# Editing an antibody Fv against a YcaO domain-containing protein

The target is a YcaO domain-containing protein from Chromatiaceae.

Target sequence: MTSELLLHFEESLDAETREDLIARLADQLGVSAETHQSEKPHLMFLPTDPERSPPHRVLAAVREQGYHVRIVDL

Starting Fv, numbered sequentially along each chain: VH: QVQLVQSGAEVKKPGASVKVSCKAFGYTSTFNRVHWVRQAPGQGLEWVGWIRPSNGATKYAQKFQGRVTMTRDTSISTAYMELSRLRSDDTAVYYCARRGPAGGGTGFDVWGQGTMVTVSS VL: DIQMTQSPSSVSASVGDRVTIACRASQDIDIILNWYQQRPGKAPQLLIYAASNLQSGVPSRFSGSGSGTDFTLTINSLQPEDFATYYCQQAYTYPVTFGGGTKLEIK

The predicted pose of the binder on its target:
């Protein structure tokens, strides 16, 4: 079963950066690569797995890439 | 220190195919994408698509879908773009380009020297 | 697809002049806009990324501004080597698209 996470970035994400970040998260944490949206440059919507990709691990992984990110409550 | 060196000019007849190579020097990461951009004589720049060498994933502009195939050979750090069923309006300089390393730039900061492809009867 | 419209299509100016080139996107692209210089017979070179960030090695007389749909490239104190064609480019969504170019001629 997947949960949904909304991330807010201080940085403005271009299409390539967004896709590359999703691919890395899929590899590291099992985040679904199929939900690949580019609707808003500062937002990323991620279906996640509570066991493999809990919110704190997703944040840590994104921050290790150098991004300033927070979770937005839905 | 990164360089992209492309194959030489090509002259082709309509209906033929052309395969342009782009060899990378000065970096070892295959995760970065190689983009292809063309420019018809006296015209502006047009994005053709990209390939990610690490896994062979591609994305093509709709205009080229079905006629373009991008491949790679990571053992020699080379990306390829093949365009089939050539028409006279495919006459252009074809560039390969890449974005810089993650965490900074978003533009194409390294370009190949260009490959002139001339399609004429 | 996002259409990028540049104006003017060409401009003539003297050494020392300040030149501005406009780029308009057909939809909001935030700041995800790049500028390139292309000298005759050469590949394009990146000048500005993310609307306003100067690429390493680019002279400080170049600057970029704007967000949303309206962007400007400015060249202060124009030099003879600035004779070139300038392109804007969005990377907000695929396909990546370029403006039609602005040819800068030095009087």

All structures and binding outcomes here are model predictions, and experiments might show something different.

## 1. VH R99Q, VL D30S and VL T93R

The starting Fv is our first reference. Its VH Arg99, in CDR-H3, forms salt bridges with target Asp14 and Glu16 and hydrogen-bonds to Thr17. VL Asp30 hydrogen-bonds to target Ser12 and His42 and touches Pro41, while VL Thr93 grazes target Ala15. Would this triple mutant outcompete the reference?

Result: No, it is predicted to lose. No reliable binding pose emerges. Removing a positive charge beside two acids is a plausible cause, but the three edits cannot be separated.

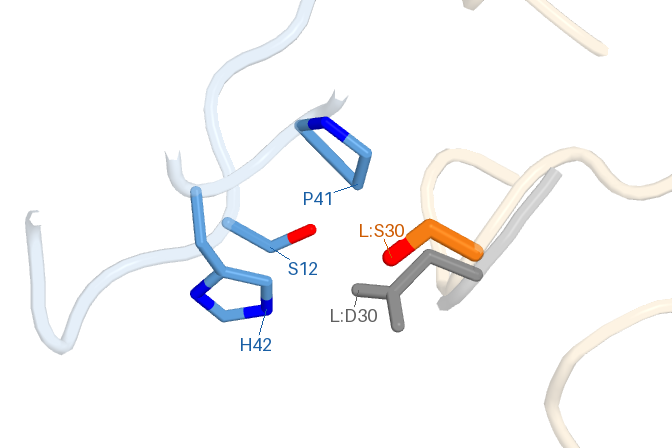
VL D30S overlaid on the reference pose near target Ser12, Pro41 and His42, with the old side chain gray, the new one orange and target residues blue. In every panel, a dashed line is a polar contact in that particular model; only those that persist from model to model count as bonds in the text.

## 2. VH R33E

VH Arg33, in CDR-H1, rests against target Glu16 and forms salt bridges with Glu19 and Asp20. With glutamate here, is binding tighter, looser or the same?

Result: Looser, by prediction. The mutant cannot be placed with confidence. The edit likely sets a negative charge against an already acidic helix, inviting repulsion.

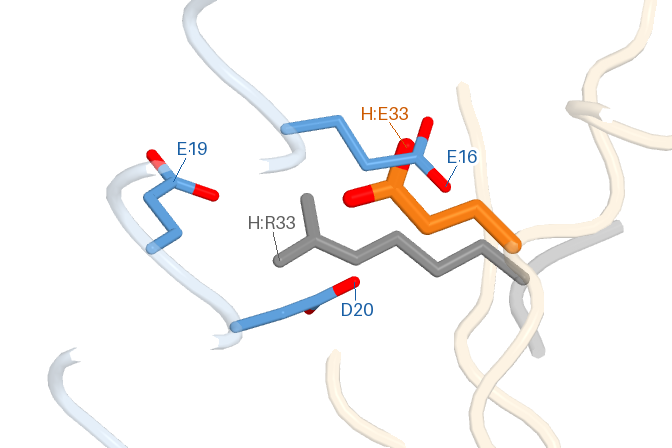
VH R33E overlaid on the reference pose, with target Glu16, Glu19 and Asp20.

## 3. VH S54L, VH T106S and VL A91Y

VH Ser54 has no steady target contact, VH Thr106 leans on target Asp14, and VL Ala91 shares a backbone-to-backbone hydrogen bond with target Ala15. Can these edits be regarded as beneficial?

Result: No, together they are predicted to be detrimental. The pose is uncertain. A bulky tyrosine might crowd the close backbone approach at VL position 91, though that edit is not tested alone.

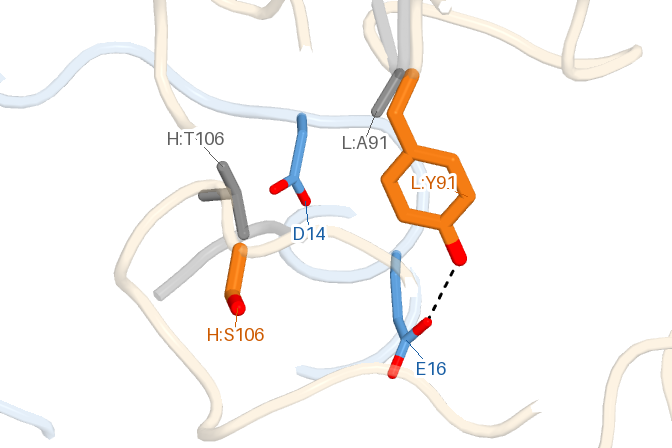
VL A91Y and VH T106S, with target Asp14 and Glu16.

## 4. VL Y94W

VL Tyr94, in CDR-L3, lies against Ala15 and Glu19 on the target helix. Would a tryptophan mutant outcompete the reference?

Result: Yes, the model suggests it would, and it becomes the reference. VL Trp94 keeps both contacts, reaches target Glu16 and hydrogen-bonds to Glu19. Elsewhere, VH Phe31 picks up target Ala23, and VH Lys59 loses its salt bridge to target Glu19. The larger indole ring probably covers more of the helix while offering its NH to an acid.

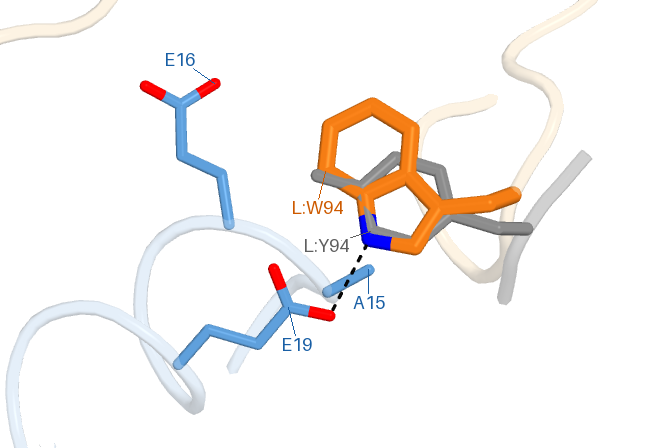
VL Y94W, with target Ala15, Glu16 and Glu19.

## 5. VL Y92E

VL Tyr92, also in CDR-L3, hydrogen-bonds to the backbone of target Glu39 and sits against Pro41. Does glutamate make binding tighter, looser or the same?

Result: About the same in the model, so the reference stands. VL Glu92 instead makes a backbone hydrogen bond with target Arg18, but lies near the like charge of Glu39. The gains and losses may cancel.

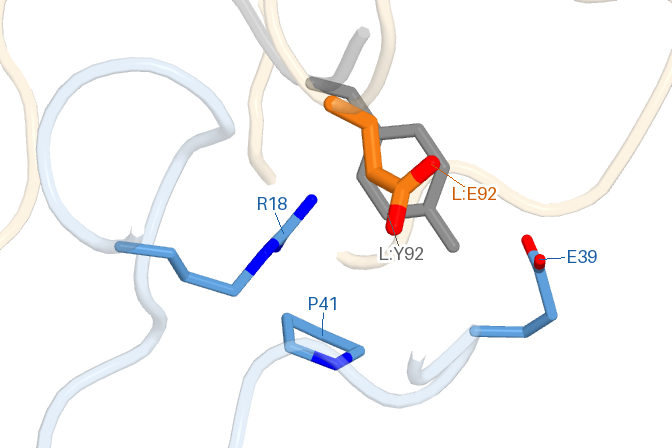
VL Y92E, with target Arg18, Glu39 and Pro41.

## 6. VH F31L

VH Phe31, in CDR-H1, covers target Asp20, Ala23 and Arg24. Can leucine here be counted as beneficial?

Result: No, it is predicted to be inconsequential and is not kept. VH Leu31 makes no steady contact, but VH Asn32 gains hydrogen bonds to target Glu16 and Asp20, and VH Lys59 regains its salt bridge. These may compensate for the missing ring.

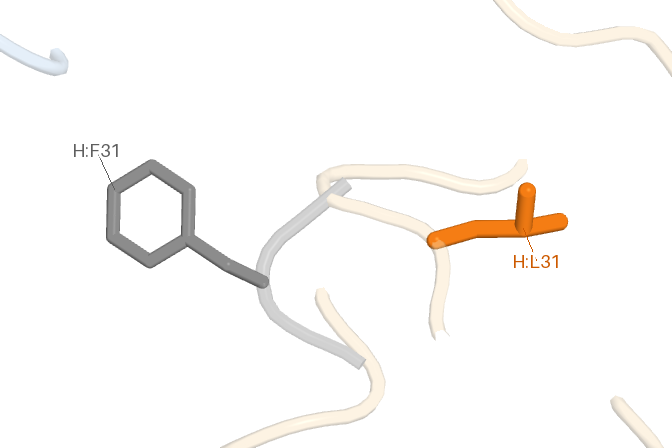
VH F31L, with the old binder overlaid on the new pose and no target residue close enough to draw.

## 7. VL W94A

VL Trp94 spans target Ala15, Glu16 and Glu19, hydrogen-bonding to the last. Would an alanine mutant outcompete the reference?

Result: No, it is expected to lose. VL Ala94 only brushes target Ala15. Contacts shift around CDR-H1, and VL Asp30 and VL Tyr92 lose hydrogen bonds to the target. A methyl group seems too small to cover this patch.

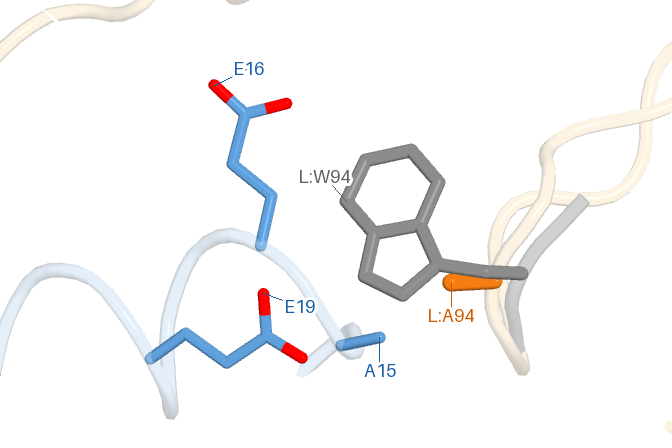
VL W94A, with target Ala15, Glu16 and Glu19.

## 8. VL W94F

This edit puts a different aromatic ring where VL Trp94 meets target Ala15, Glu16 and Glu19. What is the verdict: tighter, looser or the same?

Result: Looser, according to the model. VL Phe94 touches the same residues but cannot hydrogen-bond to target Glu19. The mutant falls behind even though the VH Lys59 salt bridge returns, suggesting that tryptophan's NH, its size or both matter.

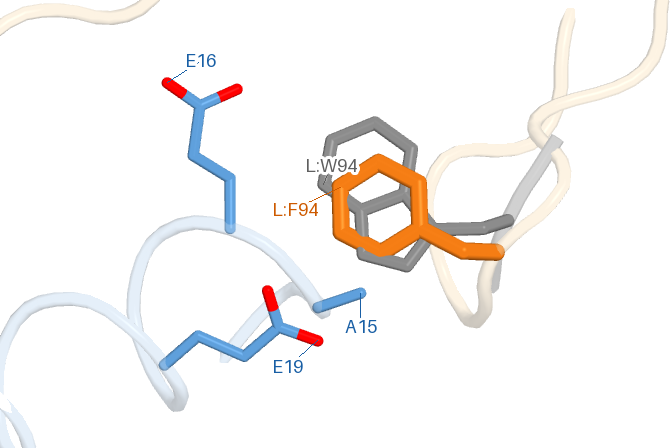
VL W94F, with target Ala15, Glu16 and Glu19.

## 9. VH R99L

In the current reference, VH Arg99 forms a salt bridge with target Asp14, lies against Glu16 and Thr17, and hydrogen-bonds to Thr17. Is leucine beneficial for engaging the target?

Result: No, it is predicted to be strongly detrimental. The model finds no trustworthy pose. Leucine's side chain offers neither charge nor hydrogen bonds, which probably makes it a poor partner for this polar, acidic site.

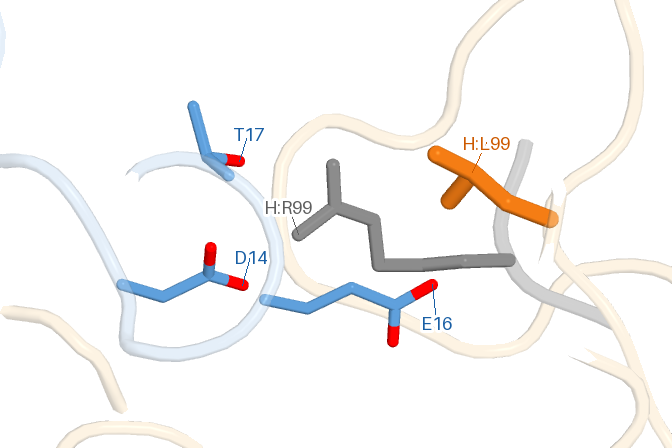
VH R99L overlaid on the reference pose, with target Asp14, Glu16 and Thr17.

## 10. VH R52N, VL D30N and VL W94V

VH Arg52, in CDR-H2, forms a salt bridge with target Asp20. VL Asp30 contacts target Ser12 and Pro41, and VL Trp94 covers target Ala15, Glu16 and Glu19. Would replacing all three outcompete the reference?

Result: No, the mutant is predicted to lose by a wide margin. Its placement is unresolved. Losing tryptophan probably contributes, given the alanine and phenylalanine results, but the other edits may add to the cost.

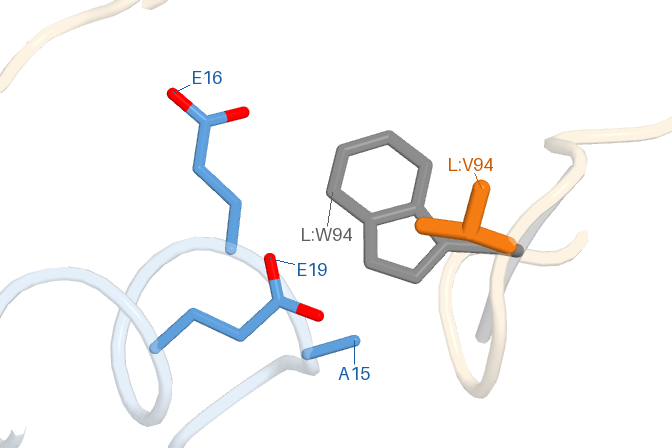
VL W94V, with target Ala15, Glu16 and Glu19.

## 11. VH R99Y

Tyrosine now replaces VH Arg99 beside target Asp14, Glu16 and Thr17. Is binding tighter, looser or the same?

Result: Predicted binding is looser. VH Tyr99 hydrogen-bonds to target Asp14 and rests on Asp14 and Glu16, but the salt bridge and Thr17 contacts disappear. VL Trp94 also stops packing against target Glu19. A hydroxyl apparently replaces only part of what the charged arginine supplies.

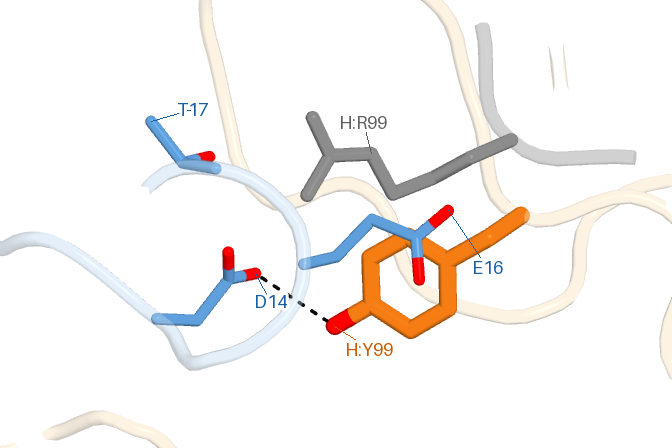
VH R99Y, with target Asp14, Glu16 and Thr17.

## 12. VH R33T

VH Arg33 lies along target Glu16 and Glu19, with salt bridges to Glu19 and Asp20. Can threonine be regarded as beneficial here?

Result: Yes, it is predicted to be beneficial, and it joins VL Y94W in the reference. VH Thr33 hydrogen-bonds to target Glu16. VH Trp50 now meets target Glu19, VH Arg52 reaches target Ala23, and VH Lys59 recovers its salt bridge. A short, neutral side chain may let these neighbours settle against the helix, without the repulsion expected from glutamate.

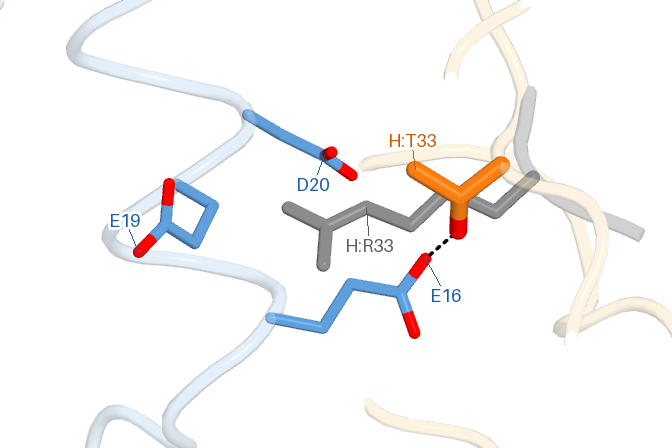
VH R33T, with target Glu16, Glu19 and Asp20.

## 13. VL T93L

VL Thr93, in CDR-L3, makes only glancing contact with target Ala15. Would a leucine mutant outcompete the reference?

Result: Plausibly not; they look evenly matched in the model, so the reference stays. VL Leu93 reaches target Gln37, but target Glu19 loses its salt bridge with VH Lys59 and its packing with VL Trp94. It looks like an even trade.

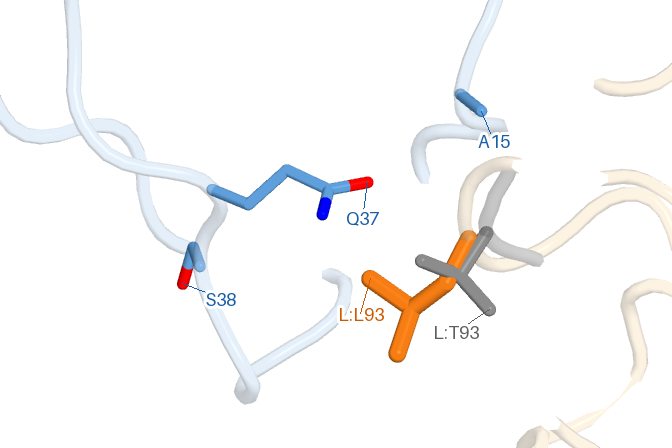
VL T93L, with target Ala15, Gln37 and Ser38.

## 14. VH T106S, VL Y92L and VL T93L

In the reference, VH Thr106 skims target Asp14, VL Tyr92 hydrogen-bonds to the backbone of target Glu39, and VL Thr93 grazes target Ala15. Is binding tighter, looser or the same with all three edits?

Result: Tighter, by prediction, and all three enter the reference. VL Leu92 rests on target Pro41, and VL Leu93 on target Gln37 and Glu39. VL Gln27 gains a hydrogen bond to target Glu39, while VL Trp94 adds packing and a backbone hydrogen bond with target Gln37. VH Ser106 remains marginal. The paired leucines may fit CDR-L3 more closely to this target loop, but no single edit can take the credit.

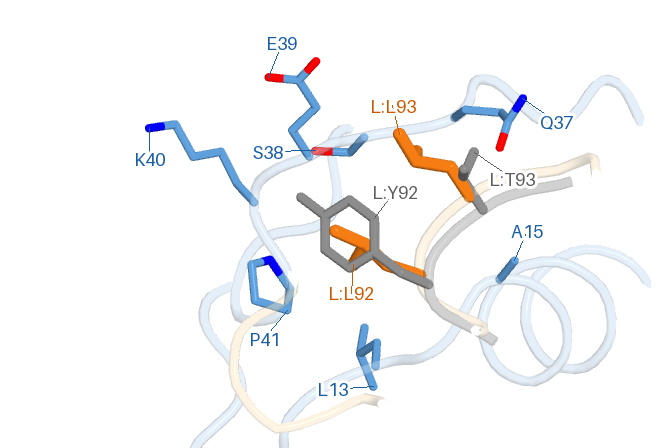
VL Y92L and VL T93L, with target residues including Gln37, Glu39 and Pro41.

## 15. VH F31Y, VH R52S and VL I31F

VH Phe31 covers target Asp20, Ala23 and Arg24. VH Arg52 forms a salt bridge with target Asp20 and touches Ala23, and VL Ile31, in CDR-L1, meets target Ser12. Can this combination be called beneficial?

Result: No, it is predicted to be strongly detrimental. VL Phe31 still meets target Ser12, but neither VH Tyr31 nor VH Ser52 holds a steady contact. Losing their hold around target Asp20 probably outweighs the new contacts made by VH Trp50 and VL Leu92, though each edit's share is unknown.

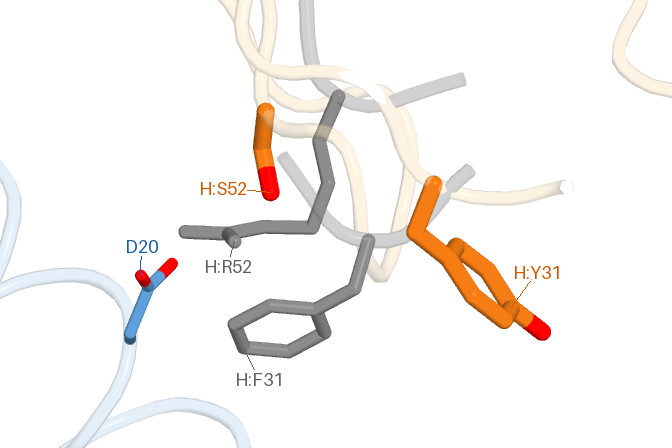
VH F31Y and VH R52S near target Asp20, with the old binder overlaid on the new pose.

## 16. VH F31H

Here only VH Phe31 changes, at its position against target Asp20, Ala23 and Arg24. Would the histidine mutant outcompete the reference?

Result: No, it is expected to lose. VH His31 makes no lasting target contact. Leucine lost this packing too, in an earlier reference, but other residues gained contacts then. No such compensation appears here, which may explain the difference.

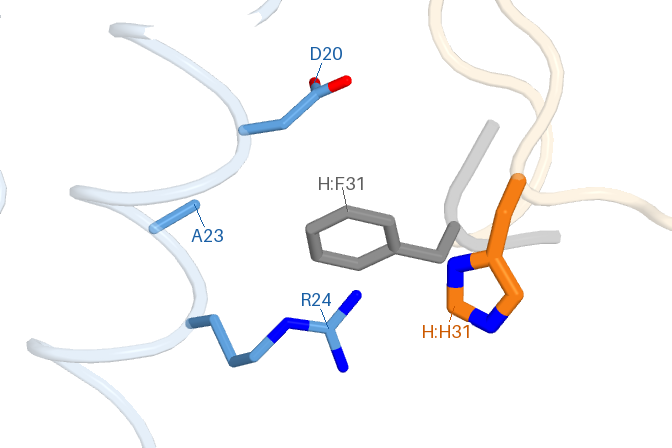
VH F31H, with target Asp20, Ala23 and Arg24.

## 17. VL L92E

VL Leu92 sits against target Pro41. Does glutamate give tighter, looser or the same binding?

Result: Looser in the model. VL Glu92 still touches target Pro41 and adds a salt bridge and a backbone hydrogen bond with Arg18. However, target Glu39 loses its hydrogen bond with VL Gln27, and target Glu19 loses the VH Lys59 salt bridge and VL Trp94 packing. Those losses probably outweigh the gain. Glutamate matched tyrosine earlier, but here it competes with leucine in a changed loop.

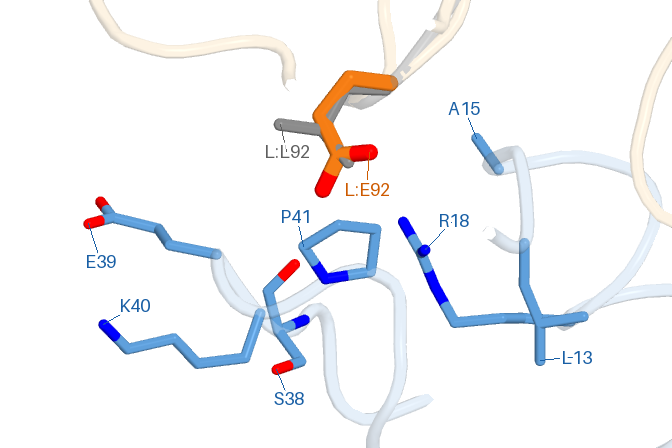
VL L92E, with target residues including Arg18, Glu39 and Pro41.

## The best design

Mutant 14 is the best overall and is predicted to bind far better than the starting Fv. It carries VH R33T and T106S together with VL Y92L, T93L and Y94W.

Final sequence: VH: QVQLVQSGAEVKKPGASVKVSCKAFGYTSTFNTVHWVRQAPGQGLEWVGWIRPSNGATKYAQKFQGRVTMTRDTSISTAYMELSRLRSDDTAVYYCARRGPAGGGSGFDVWGQGTMVTVSS VL: DIQMTQSPSSVSASVGDRVTIACRASQDIDIILNWYQQRPGKAPQLLIYAASNLQSGVPSRFSGSGSGTDFTLTINSLQPEDFATYYCQQALLWPVTFGGGTKLEIK

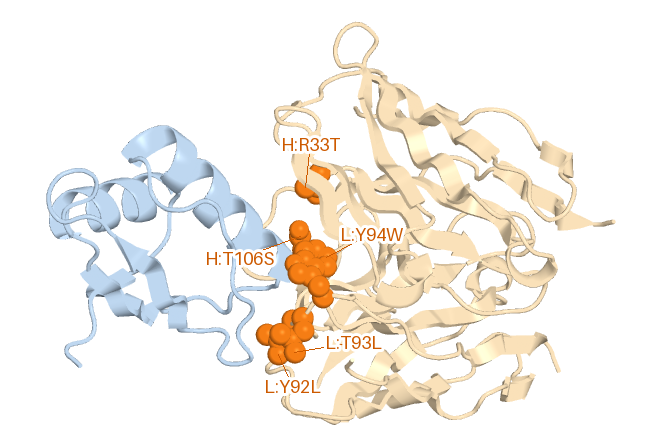
The final complex, with the target pale blue, the binder pale orange and side chains that differ from the start as orange spheres.

## What this target wants from a binder

The predictions favor positive charges and hydrogen-bond donors facing the target's acidic stretch of Asp14, Glu16, Glu19 and Asp20. VH Arg99 is the clearest case, since every mutant replacing it falls behind. VH Arg52 and Lys59 also supply salt bridges, and VH His35 a hydrogen bond, though none is tested alone. More charge is not always better: at VH position 33, small, polar threonine beats arginine.

For packing, the predictions favor tryptophan at VL position 94, where it both covers the helix and hydrogen-bonds to target Glu19. Leucines at VL positions 92 and 93 suit the target loop from Gln37 to Pro41, at least together and alongside VH Ser106. Phenylalanine at VH position 31 covers the helix near target Ala23, although leucine ties with it in an earlier reference.

They argue against an acid at VH position 33, histidine at VH position 31, uncharged replacements for VH Arg99, smaller residues in place of VL Trp94, and glutamate in place of VL Leu92. Throughout, a salt bridge gained or lost is best judged together with what happens to the contacts around it.